Engineer: How does a small helical binder grip a surface where exposed aromatic and aliphatic groups lie among charged and polar ones? The target is a gammaproteobacterial molybdate ABC transporter substrate-binding protein.

Target: MNLKKIVYLLLFFTTNCFADINIAVASNFVPTMQKIVKSYTNVTATKINILSGSSGKHYAQIQYGAPIDLFFSADQKRPNELLKQQKAIRTFTYAIGRLVYWKPQYNGEKTTFEEAVKQKSNHLALANPKYAPYGIAAKETLELLELWKIKQPLYIFGENIAQTYHFVTSGASDTGFVAYSQVKQNKQINENNLWLVPQRYHSLIKQDVAIIHDNKEVQQFLHYFHSKEVQNLILADGYSLND

Starting minibinder: PPDLFPDIKNRQERQEAWQLFQQAFDEAIEEVKEEYRRDPRLRRRYERYERLHGGDSDDWFDEITQSPEEGDRFYELVAPRFDRLMEEYRRRQQ

Here is the predicted structure of the unmutated complex.
């Protein structure tokens, strides 16, 4: 083996390990982020490590000094708290969630959301309205329609939007409020039994990112994240955007 | 915030250290939950939380950490358990 090959091998090993970005990603956005990261790493040498899970757990891990560079939260509250604590440099809204009413066994003609949600059902799954953003939106919707109290015997509360989705897909609940992004990932879903909840019924479901470390690799990724290509991926996956 | 793994430059070793961090963190949380179940001053909060969430442990954590006072109390309980578990793991790697 000649000396030039040895030098190149040594240089290759010494330059490889400092390009990693660690991102914590809310569970509902993980499929979208995986597409974004795959597209980004096709054209760059930067490695991106995704930590999926609950935003509360990610928030606590950051407090313990976990090496997280970007925190893509399910809410605005935790990114704002990190900013107040000066543990985040900057925050912005990266996606706006959309709420859907889903009745998988519906076989009638397409109706309005208002008509569909007033029909009888055996159960109604929703995320916990105390703290889950999609649950808060579902409660706001039902309160505006004056259905919140009337439907209380039907509620099955999911701990998060993922468990809520599972209750509906498993048949444990015949209806549910779920994220549009979840149903967009399932190509087998019949759009005739889905109703996008009009935005006038609930507050925006804002999902914010906290920038914890603002190095060159993070800046380059965020530049890509703001591209038209990424905006189109986010929209295609059932989110809206803040422009 | 400080990098917990500044001395580990090999990517595979960093990934393994990150996995051990996650394991120790989860174990520390489970130990704190047992304290909440046993302590009369904390048990009422835990029982309320279980009613709201159906007994799933991860969302209990989301609720507790949203209050500054409850978050501070939770960190006071988790910190020494996490530190002990991480020290134990570091010794095993030697």

Analyst: It has to cover the greasy patches without burying polar groups unpartnered. Every structure and outcome here is a prediction from modelled complexes, with nothing measured. Each mutant is compared with the parent sequence, the best binder so far, and all mutations are in the binder.

Engineer: Take R11E/D56T. Binder Arg11, in helix 1, sits near the target's like-charged Lys47, while loop residue Asp56 has no steady partner.

Analyst: The mutant scores below the starting design, which stays the parent. No reliable pose emerges. Removing a repulsion sounds attractive, but either mutation could be responsible.

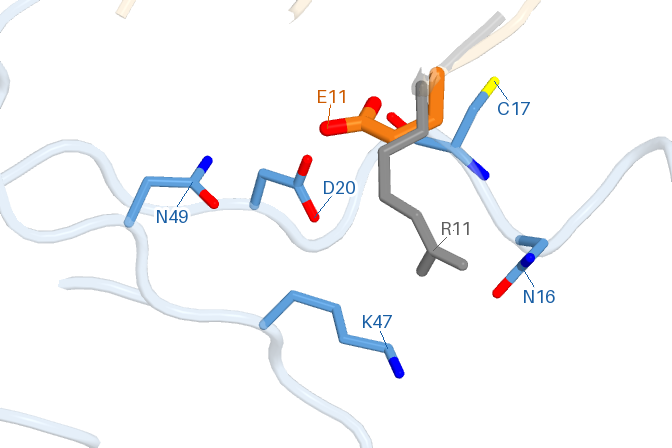
R11E overlaid on the parent pose near target Asp20 and Lys47, with the old side chain gray, the new one orange and target residues blue. Here and below, any dashes link polar atoms that lie close in one sampled model; the description keeps to bonds found in a majority of the models.

Engineer: What about D3N/Y49F? The binder's loop residue Asp3 grazes target Gly65 and Pro67, and its Tyr49, in helix 2, makes no lasting contact.

Analyst: The modelled interface improves greatly, and this becomes the parent sequence. Asn3 brushes target Tyr64 and Gly65, and Phe49 rests against target Glu159. The pose shifts: binder Leu4 gains a backbone hydrogen bond with target Tyr64, and binder Asp58 a salt bridge with target Lys57, while some packing on target Ala60 and Tyr64 goes. Shedding a charge and a hydroxyl may ease burial, but neither mutation can take sole credit.

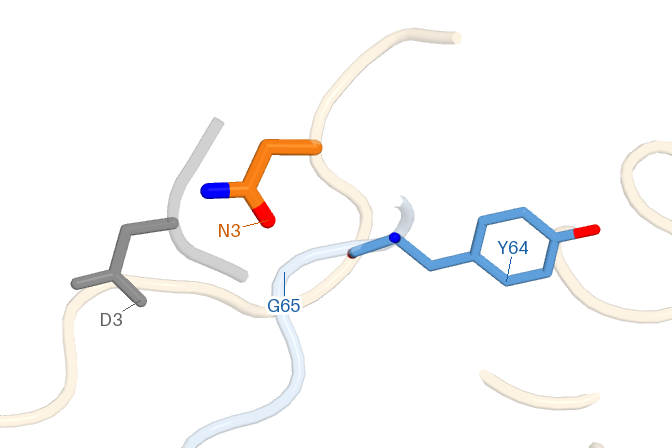
D3N beside target Tyr64 and Gly65, with the old binder overlaid on the new pose.

Engineer: And R11E alone? In this parent, binder Arg11 forms a salt bridge with target Asp20.

Analyst: It is predicted to be very harmful, leaving no dependable pose. Glutamate probably turns an attraction to that aspartate into a repulsion.

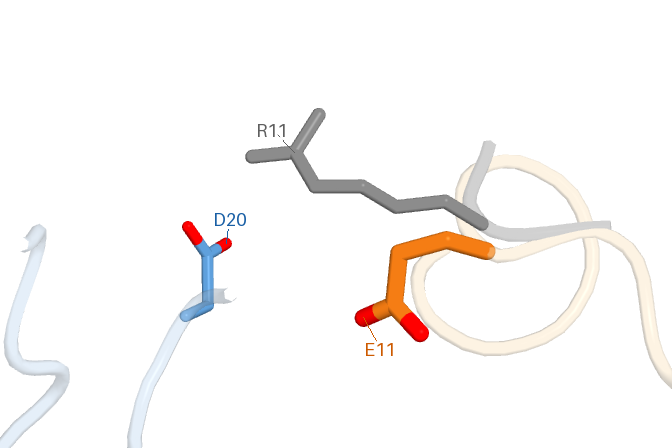
R11E overlaid on the parent pose beside target Asp20.

Engineer: Binder Phe74, in helix 4, only skims target Tyr64. What does F74L do?

Analyst: The modelled interface deteriorates. Leucine skims the same ring, while binder Pro1 loses its packing there. Phenylalanine may help hold nearby parts of the binder in place, though the contacts say little.

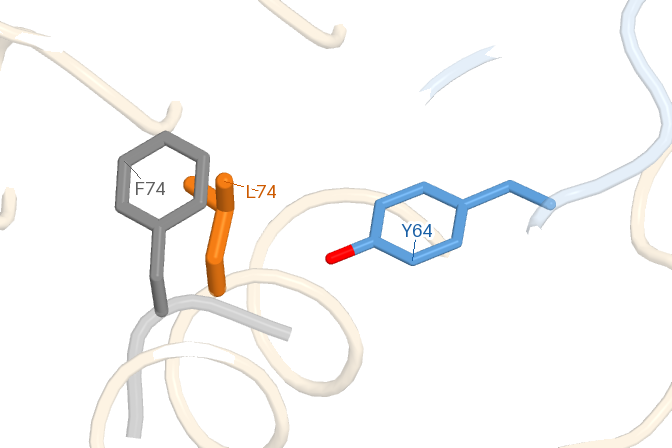
F74L next to target Tyr64.

Engineer: One helical turn along, binder Val78 also has marginal contact with target Tyr64. How does V78W fare?

Analyst: It scores above the parent sequence and is carried forward. Tryptophan packs against that tyrosine, its broad ring presumably spanning a gap that valine cannot.

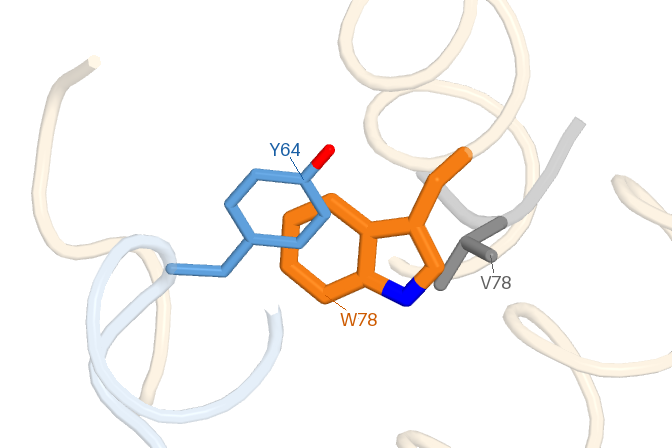
V78W next to target Tyr64.

Engineer: Consider F25Q/L52E. Binder Phe25, in helix 1, lies against target Lys57, Gln61 and Tyr64. Binder Leu52, in helix 2, has no regular partner.

Analyst: This mutant falls far below the parent, with no trustworthy pose. Losing a ring that covers three target side chains is a plausible cause, but the added charge may also matter.

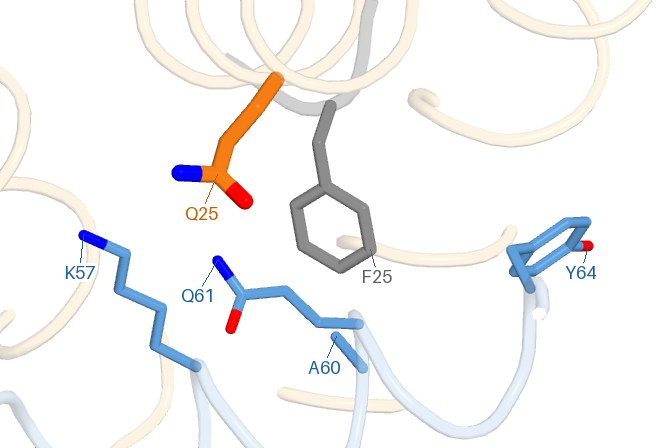
F25Q among target Lys57, Ala60, Gln61 and Tyr64.

Engineer: In the current parent, binder Phe74 packs against target Tyr64. What happens with F74V?

Analyst: The modelled interface deteriorates sharply. Valine makes no steady contact, and binder Phe25 also loses target Tyr64, although binder Trp18 and Trp78 pick up target Gln61. Together with the leucine result, this suggests position 74 needs a large ring to support the cluster around the tyrosine.

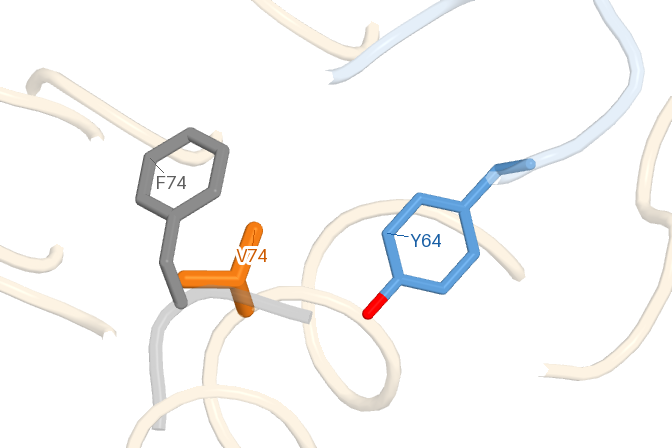
F74V near target Tyr64.

Engineer: How about F21E/Y75M? Binder Phe21, in helix 1, covers target Gln61, Tyr64 and Ala66, and binder Tyr75, in helix 4, leans on the same tyrosine.

Analyst: The pair is predicted to be very harmful, and no convincing pose remains. Two rings leave the cluster, and a carboxylate would be costly to bury there. Their shares of the damage are unknown.

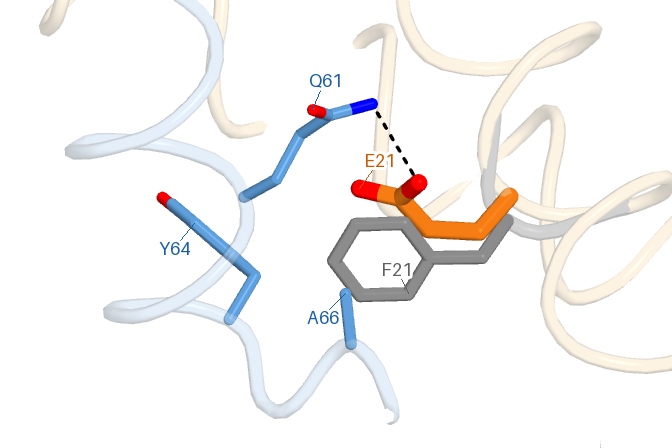
F21E facing target Gln61, Tyr64 and Ala66.

Engineer: F21L/F61Q changes that same binder Phe21 along with Phe61, which sits in helix 3 against target Gly56, Lys57 and Ala60.

Analyst: It scores far below the parent sequence and has no reliable pose. Glycine and alanine leave a shallow surface that probably suits a flat ring better than a flexible amide, though the leucine could also be to blame.

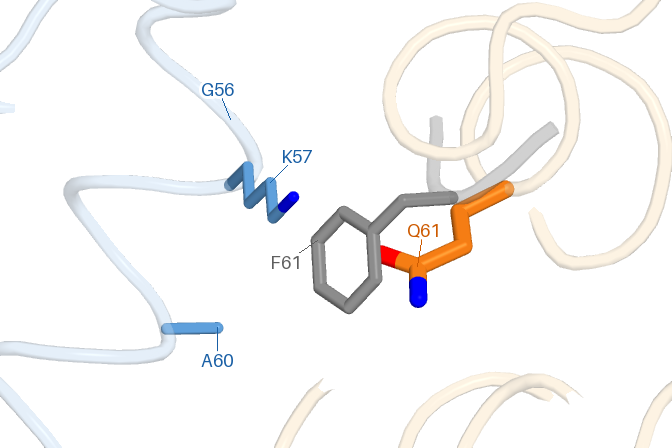
F61Q overlaid on the parent pose by target Gly56, Lys57 and Ala60.

Engineer: F25Y adds a hydroxyl to the binder ring lying on target Lys57, Gln61 and Tyr64. What follows?

Analyst: The modelled interface deteriorates severely, and the pose becomes uncertain. This mutation stands alone, so being aromatic is not enough here. The hydroxyl may lack room or a hydrogen-bonding partner, and a dislike of polar groups would fit the glutamine mutant too.

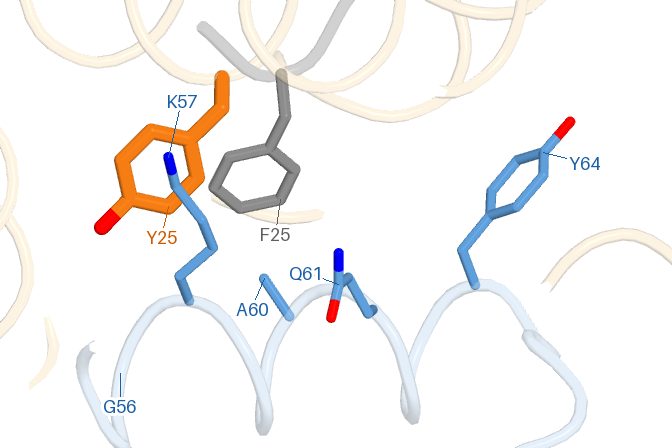
F25Y among target Gly56, Lys57, Ala60, Gln61 and Tyr64.

Engineer: What of F5L/R11K? The binder's loop residue Phe5 touches target Gly65 and Pro67. Its Arg11 now meets target Phe18, hydrogen-bonds to the target's Ala19 backbone and pairs with its Asp20, still near its Lys47.

Analyst: The pair is predicted to be harmless but no advance, so the parent stays. Leu5 keeps target Pro67, and Lys11 keeps only target Phe18, which binder Gln15 now also touches. The salt bridge thus seems dispensable, suggesting that glutamate's trouble is mainly its negative charge.

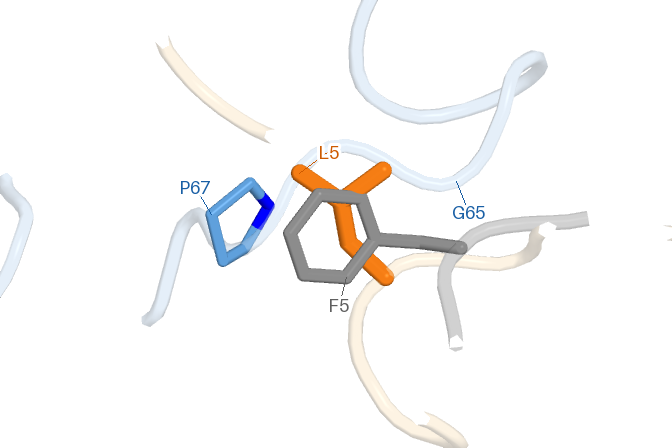
F5L beside target Gly65 and Pro67.

Engineer: Take L52N/D62H. Binder Leu52 still lacks a steady contact, while binder Asp62, in helix 3, hydrogen-bonds to target Ser54.

Analyst: The mutant scores well below the parent, a large drop with no credible pose. Bulkier histidine may disrupt the serine bond. However, both mutants that make position 52 polar fare badly, so that leucine may matter too.

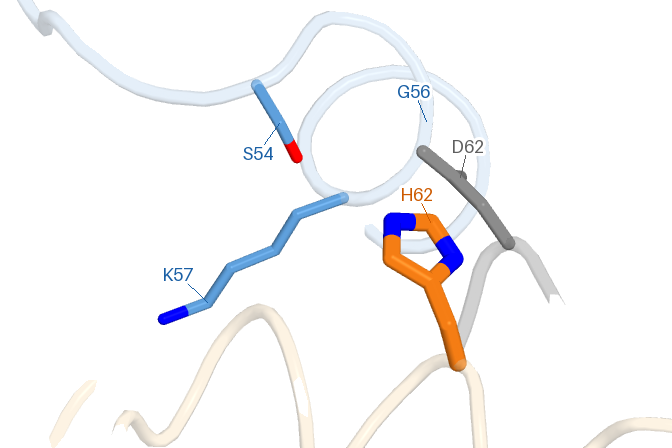
D62H near target Ser54, Gly56 and Lys57.

Engineer: And F21L/Q66W? Binder Phe21 sits on target Gln61, Tyr64 and Ala66, and the binder's loop residue Gln66 just reaches target Tyr131.

Analyst: This is predicted to be strongly harmful, with no settled pose. Every mutant replacing binder Phe21 drops steeply, which suggests its ring matters. Each carries a second mutation, though, and here tryptophan might crowd the loop.

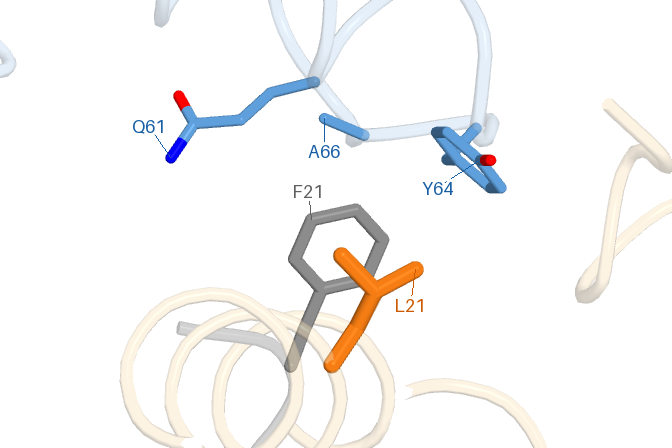
F21L facing target Gln61, Tyr64 and Ala66.

Engineer: In helix 3, binder Asp58 pairs with target Lys57, and binder Asp59 hydrogen-bonds to target Asn160. What does D58S/D59E do?

Analyst: The modelled interface holds about level, and the parent is kept. Ser58 nestles against target Gly53, while Glu59 grazes target Ala162 and Gln163. Both original polar links go, perhaps cheaply because water competes for them.

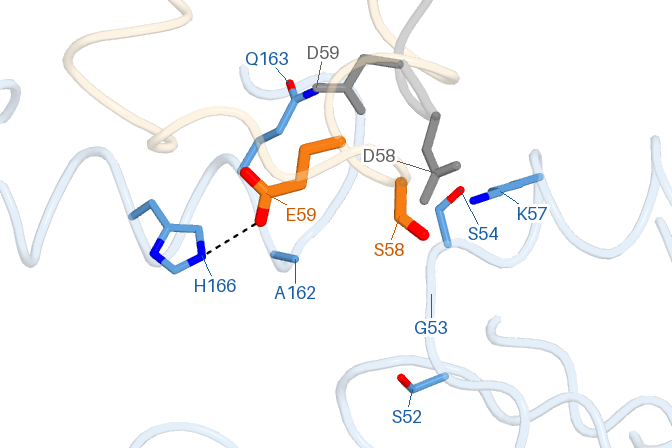
D58S/D59E with target Gly53, Lys57, Ala162 and Gln163.

Engineer: How does W18F/Q66T compare? Binder Trp18, in helix 1, rests on target Leu51, Ala66 and Pro67, and binder Gln66 lightly touches target Tyr131.

Analyst: It scores above the parent sequence and replaces it. The binder's new Phe18 keeps all three contacts and adds target Asn22. Thr66 packs against target Glu159, and binder His53 gains a hydrogen bond to target His166. The smaller ring may seat more neatly, but the threonine could equally explain the gain.

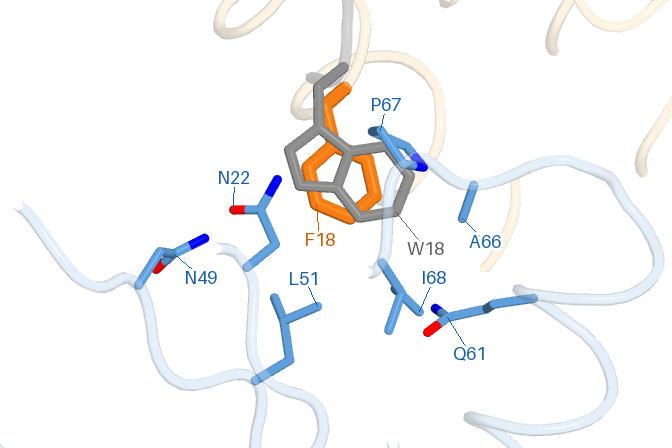
W18F among target Asn22, Leu51, Ala66 and Pro67.

Engineer: Which design comes out best overall?

Analyst: That one, carrying D3N/W18F/Y49F/Q66T/V78W. It scores far above the start and has a confidently modelled interface, though real binding is unknown.

Final minibinder: PPNLFPDIKNRQERQEAFQLFQQAFDEAIEEVKEEYRRDPRLRRRYERFERLHGGDSDDWFDEITTSPEEGDRFYELWAPRFDRLMEEYRRRQQ

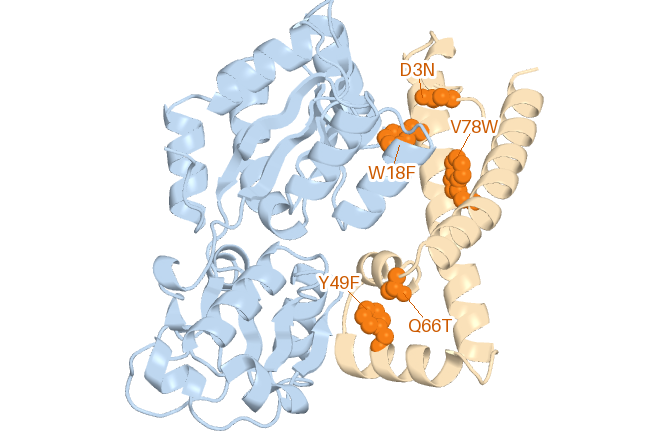
The whole final complex, target pale blue and binder pale orange, with side chains that differ from the start as orange spheres.

Engineer: So what does this target want from a binder?

Analyst: The predictions favor a cluster of rings around target Tyr64, supplied by binder Phe21, Phe25, Phe74, Tyr75 and Trp78. Single mutations make the clearest case for phenylalanine at 25 and 74 and tryptophan at 78. On either side, binder Phe18 covers target Leu51, Ala66 and Pro67, and binder Phe61 lies over target Gly56, Lys57 and Ala60.

Further out, the final model has binder Phe49 on target Gln163, binder Leu52 on target Phe167 and Ala172, and binder Thr66 on target Glu159. Binder Asp26 pairs with target Lys57, and binder Asp62 hydrogen-bonds to target Ser54 and Asn160. Binder positions 5, 58 and 59 appear more forgiving, and 11 accepts arginine or lysine.

The predictions argue against an acid at binder position 11, a hydroxyl on the ring at 25 and smaller aliphatic side chains at 74. Less certainly, since the evidence comes from paired mutations, they discourage removing the rings at 21, 61 and 75, making 52 polar or putting histidine at 62.